Substitutions in a minibinder against the RloB domain-containing protein of Prevotella nigrescens

The binder covers a broad, largely hydrophobic surface on the RloB domain-containing protein of Prevotella nigrescens, made up of a strand near the N-terminus and the helices on either side of it. All structures and binding effects described here come from computation, and none has been measured.

Target sequence: MGTHIFCIIDMDNKNKEPERTRYKRLRAKFAKPINKPKKGISCKVEFFETHLCTELFFFYYFQYTSRQYENQESLIKDLNKCVKYEKAEKFFSKGLHSYFERNGGSLKRAIANAEKSMKEKEKDDRDYTYSELGRLMKALENLQK

Starting binder, 63 residues: MSIDDRAKVLAKMKSSKKSIRIGGIEIKIVPYPSDSSIEEILEEIEKQISSGDVVIISPKNDN

Folding the sequences together gives this model.
Amino acid sequence: MGTHIFCIIDMDNKNKEPERTRYKRLRAKFAKPINKPKKGISCKVEFFETHLCTELFFFYYFQYTSRQYENQESLIKDLNKCVKYEKAEKFFSKGLHSYFERNGGSLKRAIANAEKSMKEKEKDDRDYTYSELGRLMKALENLQK
Amino acid sequence: MSIDDRAKVLAKMKSSKKSIRIGGIEIKIVPYPSDSSIEEILEEIEKQISSGDVVIISPKNDN
């Protein structure tokens, strides 16, 4: 049984040099699975880009945005217009997904909006407000024992 | 993995807890500071290569 690493990259400072080139090298380094049978090592690494904050993906449960936000607090204010949201351990542990869905959100919508953000950022050559967490959710769906 | 199970992983990434077991799969959550360099992220990946099962290396953004 090998290891599967999902590496989420915060892109806020990685879209600019010198980190941009270093990030590309990191991706190239792990583009192929690692197999060292004599050491019992089998590992796959996948990368998932995020810009702004995790709450952007939560916002995508409810609606799409391509707006450039000054900070995550500005995005969280928009999220709070859709649903009451707290950055607290107890809030997260109470079933965040079912809470969002009871209040008009949808994981399917979040995945679609995250995918849209990636397509639009590439089409428009923008380096803000995007998330690959939808692709992460799909990758997790495919995990099997 | 079910929709509910995947959503639990999302919630876990925001919490201070370090792992979650879903369907016989151990999912380890490894935070890194959002201002980490690519080299520091590389070091974390290299630490996890032989961890077994699933590891999510996630930015620790914004507490």

The binder's third strand pairs with the target strand from H4 to I8. Its first helix lies against target F57, F58, H97, M137 and L140, and its second helix against target L26, F30 and their neighbors. Each mutant is built on and compared with the template, meaning the best design so far, which is initially the starting binder.

The first mutant is M1L/V54P. Binder M1 rests on target L140, and V54, in the loop before the third strand, on target F6. The pair is predicted to be harmless, and the template stays. Both new side chains meet target L143, and L1 makes a backbone hydrogen bond with target E141, while binder D53 loses its backbone bond to target H4. These gains and losses may roughly cancel.

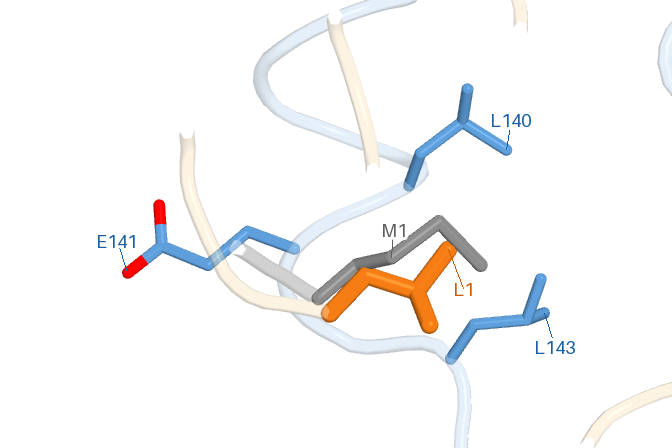
M1L near target L140, E141 and L143, with the old side chain gray, the new one orange and target residues blue. The close-ups each come from a single predicted structure, whose polar contacts are dashed; the text follows the consensus of the predictions, so the two can differ.

In S15A/N63Y, binder S15 only grazes target E89, and the terminal N63 has no lasting contact. Predicted affinity is essentially unchanged. A15 brushes target E89 and F92, and Y63 brushes target K87, so neither seems buried enough to matter.

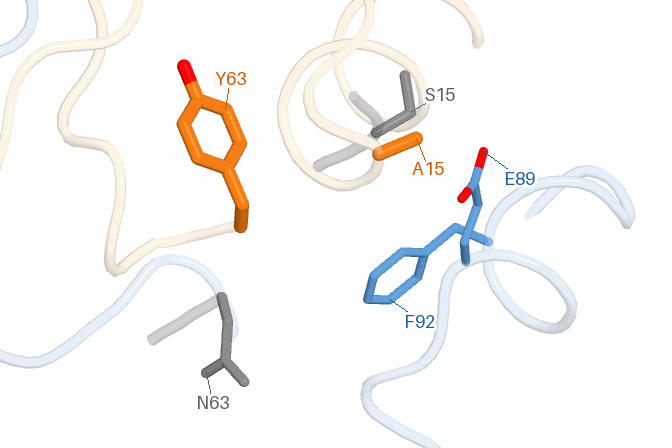
N63Y and S15A with target E89 and F92, the old binder overlaid on the new pose.

L42Y/D62W introduces aromatic rings. Binder L42 lies against target L26, K29 and F30, while D62 skims target C53, Q72 and K87. The predicted effect is neutral. Y42 keeps the leucine's partners, suggesting that this site has room for a larger group. W62 makes only glancing contact with target K87, leaving its nonpolar surface mostly unused.

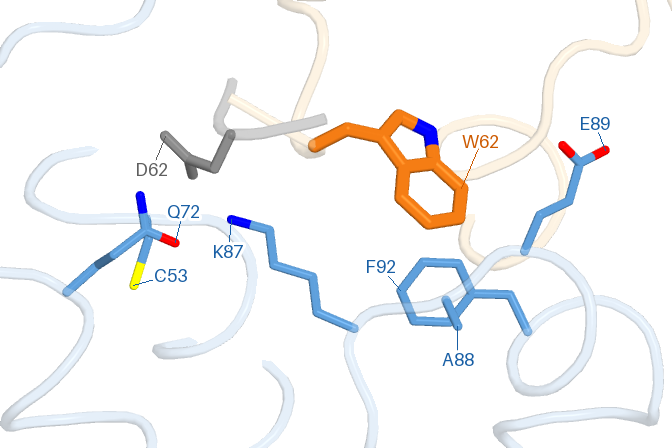
D62W near target K87, A88, E89 and F92.

S16D/I49L alters binder S16, which has a backbone hydrogen bond to target E89, and I49, which has one to target T3 and also touches target C43. This mutant is predicted to bind about as tightly as the template. D16 keeps its bond but puts a negative charge near the glutamate. L49 contacts target I41 and C43, and binder S51 takes over the bond to T3, which may explain why little changes.

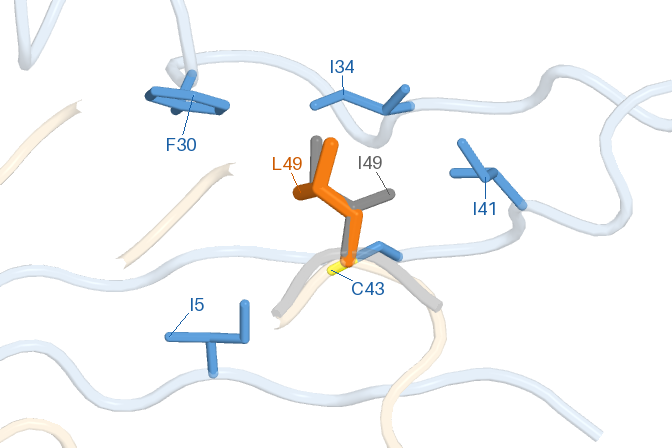
I49L among target F30, I34, I41 and C43.

M13H/I25R replaces two hydrophobic binder residues: M13, which touches target I8, and I25, which touches target L143 and Q144. The exchange is predicted to be harmless. H13 hydrogen-bonds to target T54, and R25 lies along target L143 and bonds to its backbone. The new polar interactions probably offset the lost packing.

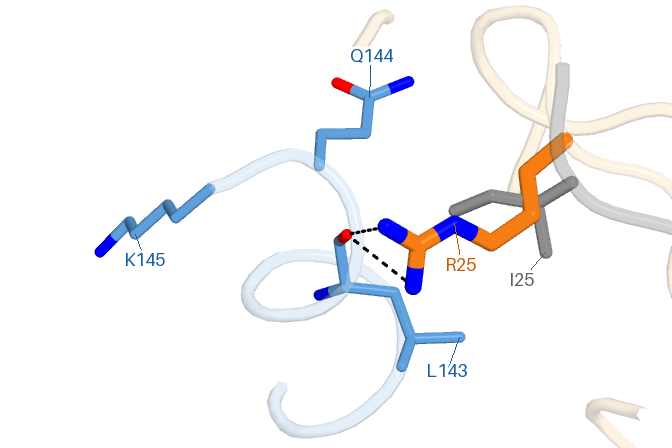
I25R beside target L143, Q144 and K145.

S37M/N61A changes two lightly engaged loop residues. Binder S37 grazes target K14 and E19, and N61 grazes target C53 and T54. Predicted affinity decreases sharply, and the mutant is dropped. The binder shifts, neither new residue holds a contact, and binder S34, S36 and I38 lose interactions with target D10 and K14. The old contacts are too faint to explain such a loss, and either substitution could be responsible.

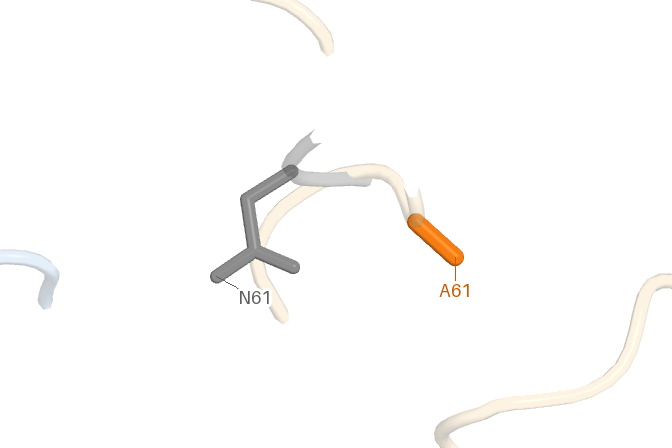
N61A, with the old binder overlaid on the new pose and no target residue near enough to draw.

Q48Y/I49S alters the end of the second helix, where binder Q48 rests on target I5 and I49 contacts target T3 and C43. The predicted stability of the complex stays about the same. Y48 only skims target T3 and I5, while S49 keeps the backbone bond to T3 and the contact with C43. With both leucine and serine tolerated, position 49 appears undemanding.

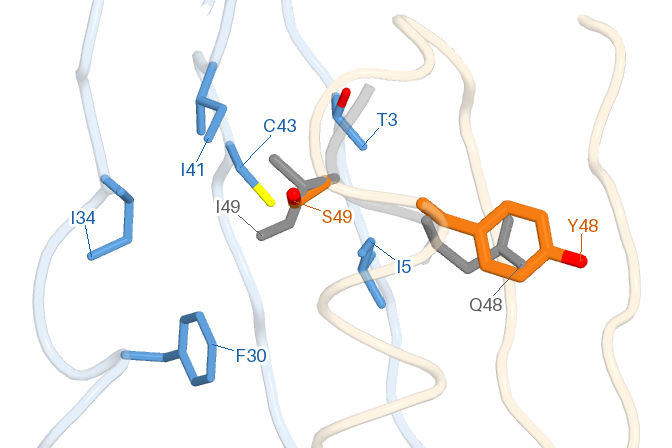
I49S and Q48Y near target T3, I5, I41 and C43.

In A11N/S58A, binder A11 sits at the margin of target F92 and S58 at the margin of target I8. The predicted effect is negligible. N11 reaches target L96 and hydrogen-bonds to its backbone, A58 remains marginal, and binder I3 loses target L107. An added hydrogen bond need not bring a net gain, since the polar groups must first give up water.

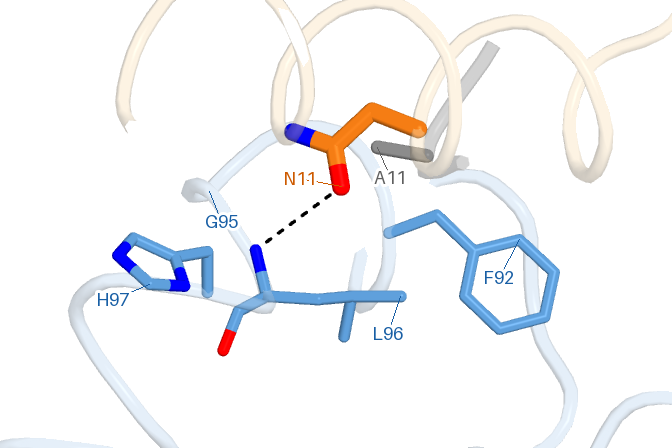
A11N near target F92, G95, L96 and H97.

V9T/V55I makes two changes that keep a branched side chain. Binder V9 touches target L140, and V55 pairs through its backbone with target H4 and F6. Together they are predicted to be harmless. T9 still touches L140, and I55 preserves the pairing while adding contact with target I5. Isoleucine shares valine's nonpolar character and preference for strands, which likely accounts for the fit.

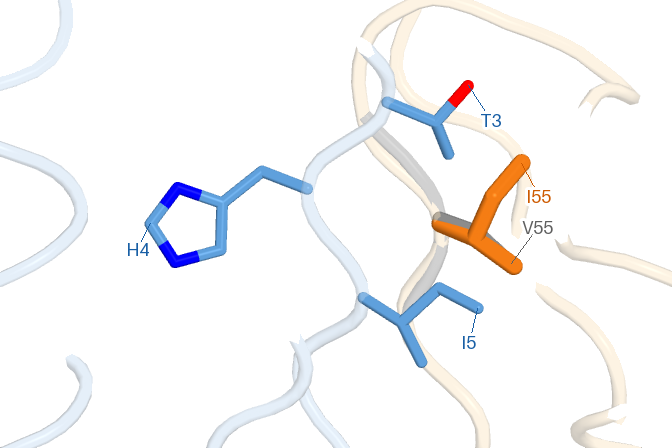
V55I alongside target T3, H4 and I5.

I41A/V55Q shortens binder I41, which rests on target I9, and puts a polar side chain at the strand-pairing V55. It is predicted to be very harmful and is set aside. The model cannot place the binder with confidence, so there are no new contacts to interpret. Lost hydrophobic packing at either position is a plausible cause.

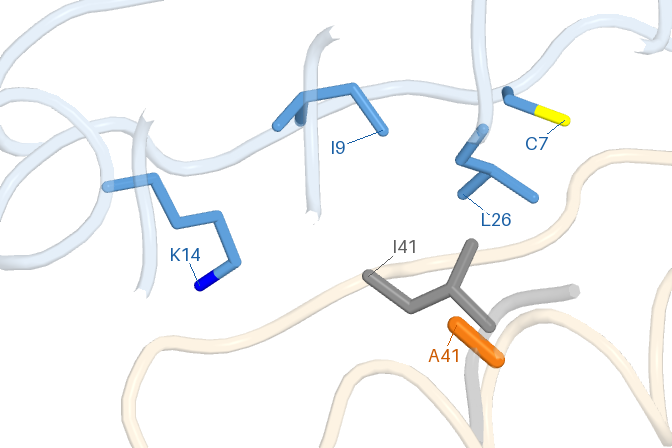
I41A with target C7, I9, K14 and L26.

A7G/K14A trims the first helix. Binder A7 touches target H97, and binder K14 lies against target T54, F58 and F92 and forms a salt bridge with target E55. Predicted affinity increases, and this mutant becomes the template. G7 and A14 make little contact themselves, but binder L10 now reaches target Y61, M13 reaches target L136, and S15 settles on target F92. Smaller side chains may let the helix seat better, and removing a charge from beside aromatic rings may outweigh the lost salt bridge. Neither substitution is tested alone.

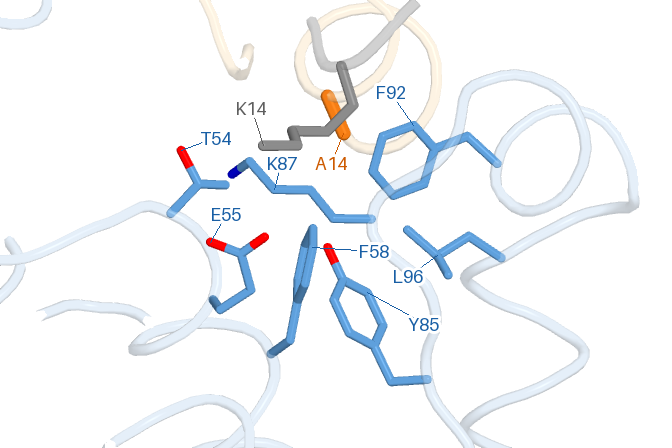
K14A near target T54, E55, F58 and F92.

L10M/L42I exchanges hydrophobic residues in both helices. Binder L10 nestles among target F57, F58, Y61 and M137, and L42 meets target L26, K29 and F30. Binding is predicted to be much the same, so the template is kept. Both replacements retain those partners, and M10 also reaches target H97. These sites seem to accept more than one shape of large nonpolar side chain.

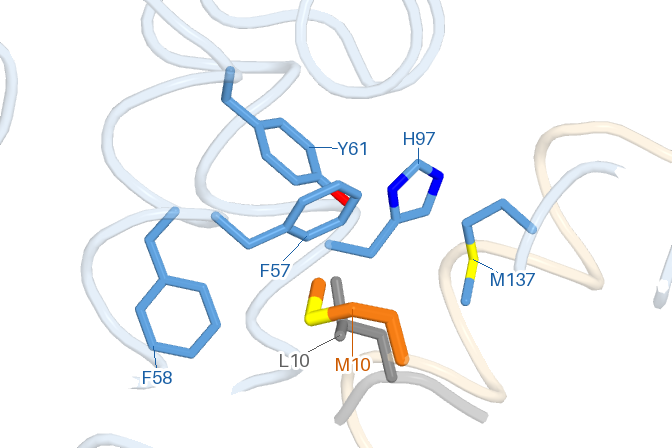
L10M among target F57, F58, Y61, H97 and M137.

L10S/Y32F puts a small polar residue into that same aromatic pocket and removes the hydroxyl from binder Y32, which hydrogen-bonds to the backbone of target I8 and D10. The pair is predicted to destabilize the complex and is not kept. S10 retains target F57 and M137 but loses F58 and Y61, and F32 has no persistent contact. An underfilled pocket and the missing hydrogen bonds could each contribute.

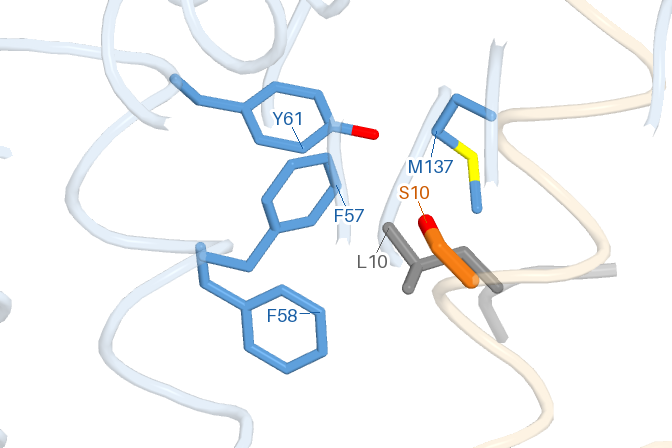
L10S with target F57, F58, Y61 and M137.

In S34M/V55T, binder S34 lightly contacts target D10, and V55 pairs with target H4 and F6. This mutant is predicted to bind far more weakly, and the template stands. M34 gains contacts with target D10, D12 and K14, but T55 loses the pairing, and binder I3 and I25 come away from target L107, L143 and Q144. Threonine has nearly the shape of valine, so polarity at 55 is a suspect, as it is with glutamine, although S34M cannot be excluded.

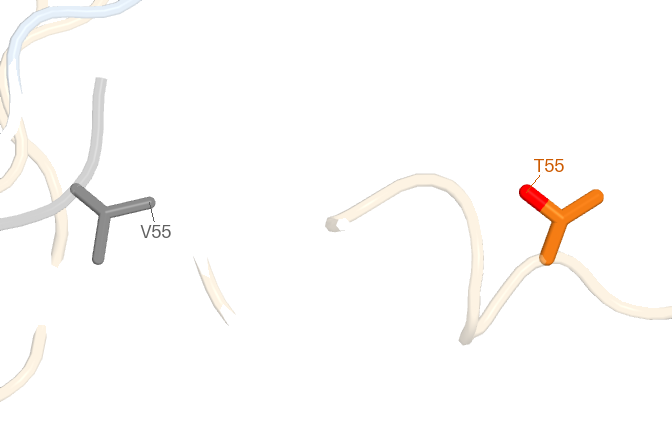
V55T, with the old binder overlaid on the new pose and no target residue within drawing range.

S15I/I38E alters binder S15, which rests on target F92, and I38, which fits among target K14, E19, R22, Y23 and L26 and has a backbone bond to E19. The predicted effect is negative, and the mutant is discarded. I15 touches target E89 and F92. E38 forms a salt bridge with target K14 but loses E19 and L26. Despite its charged rim, this site may favor a nonpolar residue lying along the side-chain stems, though the effect of S15I is not separated out.

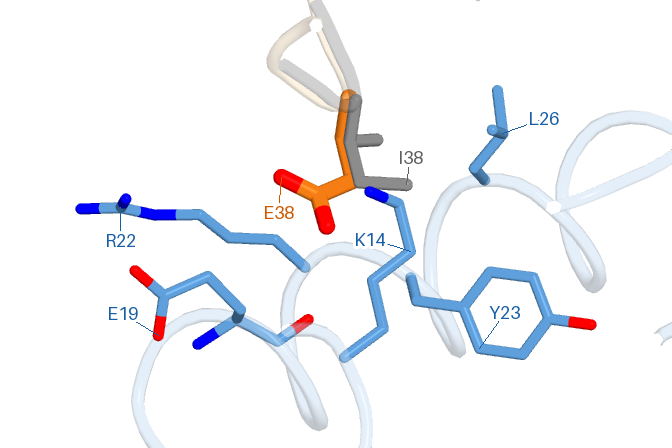
I38E among target K14, E19, R22, Y23 and L26.

Y32R/D53Q replaces binder Y32, with its bonds to the backbone of target I8 and D10, and D53, whose backbone bonds to target H4. It is predicted to be harmless, with no gain over the template. R32 keeps the bond to I8 and forms a salt bridge with D10, while Q53 keeps the bond to H4. Arginine can donate hydrogen bonds as tyrosine does and phenylalanine cannot, which suggests that donating matters more here than the ring.

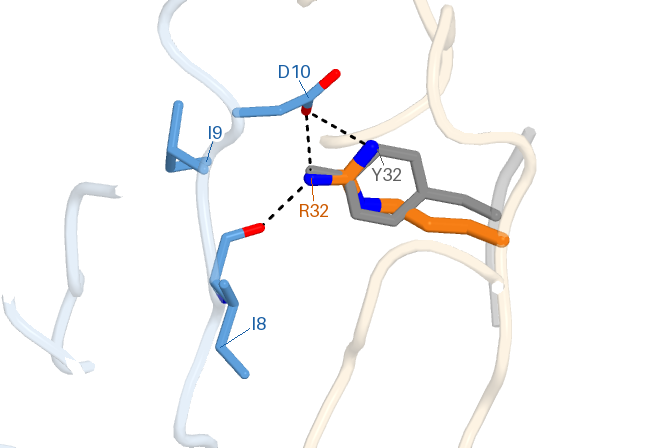
Y32R beside target I8, I9 and D10.

A11S/D62I changes binder A11, which now grazes target L96, and D62, which grazes target K87. The pair is predicted to stabilize the complex, and both substitutions enter the template. S11 hydrogen-bonds to the backbone of target L96 and H97, and I62 lies against target A88, E89 and F92. Isoleucine covers a patch that tryptophan missed on the earlier template, and serine may fit the backbone site more closely than asparagine did. Either could supply the gain.

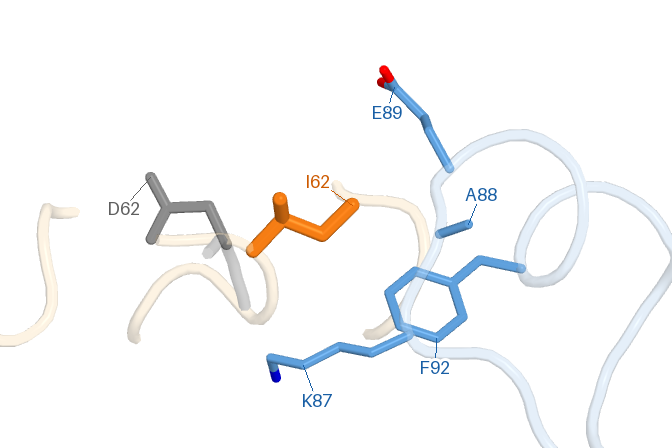
D62I with target K87, A88, E89 and F92.

V54P/N61L revisits two loop positions. In this template, binder V54 touches target F6 and L143, while N61 contacts and hydrogen-bonds to target T54 and has a backbone bond to target K87. The mutant is predicted to bind more tightly and becomes the template. P54 keeps L143, although binder D53 again loses its bond to target H4. L61 keeps the bond to K87 and lies against target T54, F58 and F92, the surface once covered by binder K14. Leucine can fill this nonpolar site, which alanine would be too short to do. V54P appeared earlier in a neutral mutant, so N61L is the likelier contributor, but the backgrounds differ.

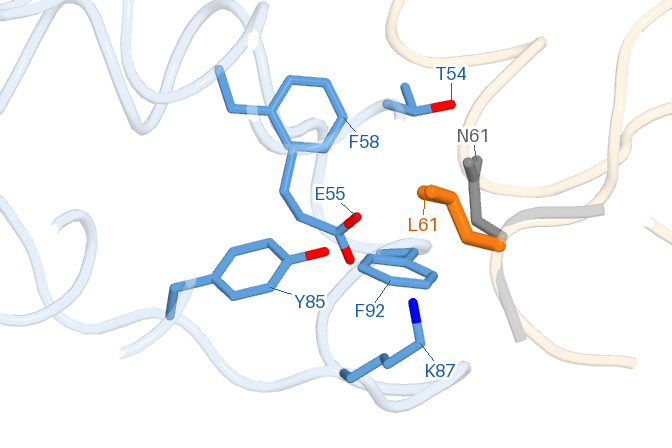
N61L among target T54, F58, K87 and F92.

S50P/V55A changes binder S50, which skims target T3 and I41, and V55, still paired with target H4 and F6. Predicted affinity decreases greatly, and the template is retained. The binder moves: P50 meets target T3 and C43, A55 loses the pairing, and binder M1 and I3 lose contacts with target E141, L143 and L107. Proline may distort the loop, but the result also fits the pattern at 55, where only isoleucine has replaced valine without predicted harm.

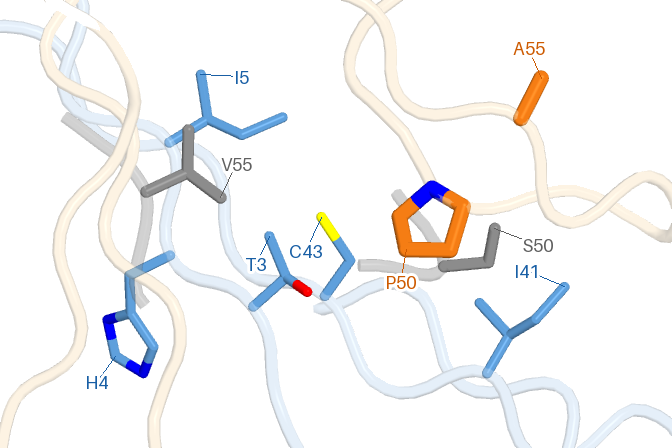
S50P and V55A near target T3, H4, I5, I41 and C43.

The best design carries A7G/A11S/K14A/V54P/N61L/D62I. It is predicted to bind far more tightly than the starting binder, and its interface is modelled with confidence.

Final sequence: MSIDDRGKVLSKMASSKKSIRIGGIEIKIVPYPSDSSIEEILEEIEKQISSGDPVIISPKLIN

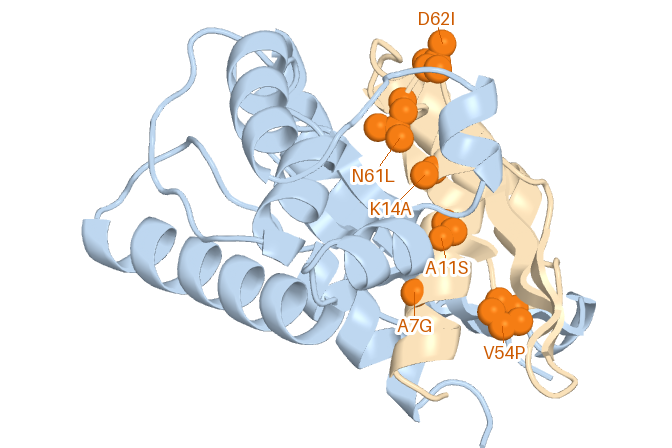
The whole final complex, with the target pale blue, the binder pale orange and side chains that differ from the start as orange spheres.

On this target, the predictions favor a binder strand that pairs with target H4, F6 and I8 through binder positions 55 and 57, with valine or isoleucine at 55. They favor leucine or methionine at binder 10 for the pocket of target F57, F58, Y61 and M137, and a hydrogen-bond donor at 32 facing target I8 and D10. Hydrophobic residues at binder 38, 41, 42 and 45 carry the second helix, with latitude in shape at 42. The predicted gains come with small residues at binder 7 and 14, serine at 11 against the backbone of target L96 and H97, and aliphatic side chains at 61 and 62 covering target F58 and F92.

The predictions argue against polar or very small residues at binder 55, serine at 10, phenylalanine at 32 and glutamate at 38, and they call for caution with alanine at 41 or 61. Each of these comes from a double mutant, so the warning at 55, which recurs with different partners, is the best supported.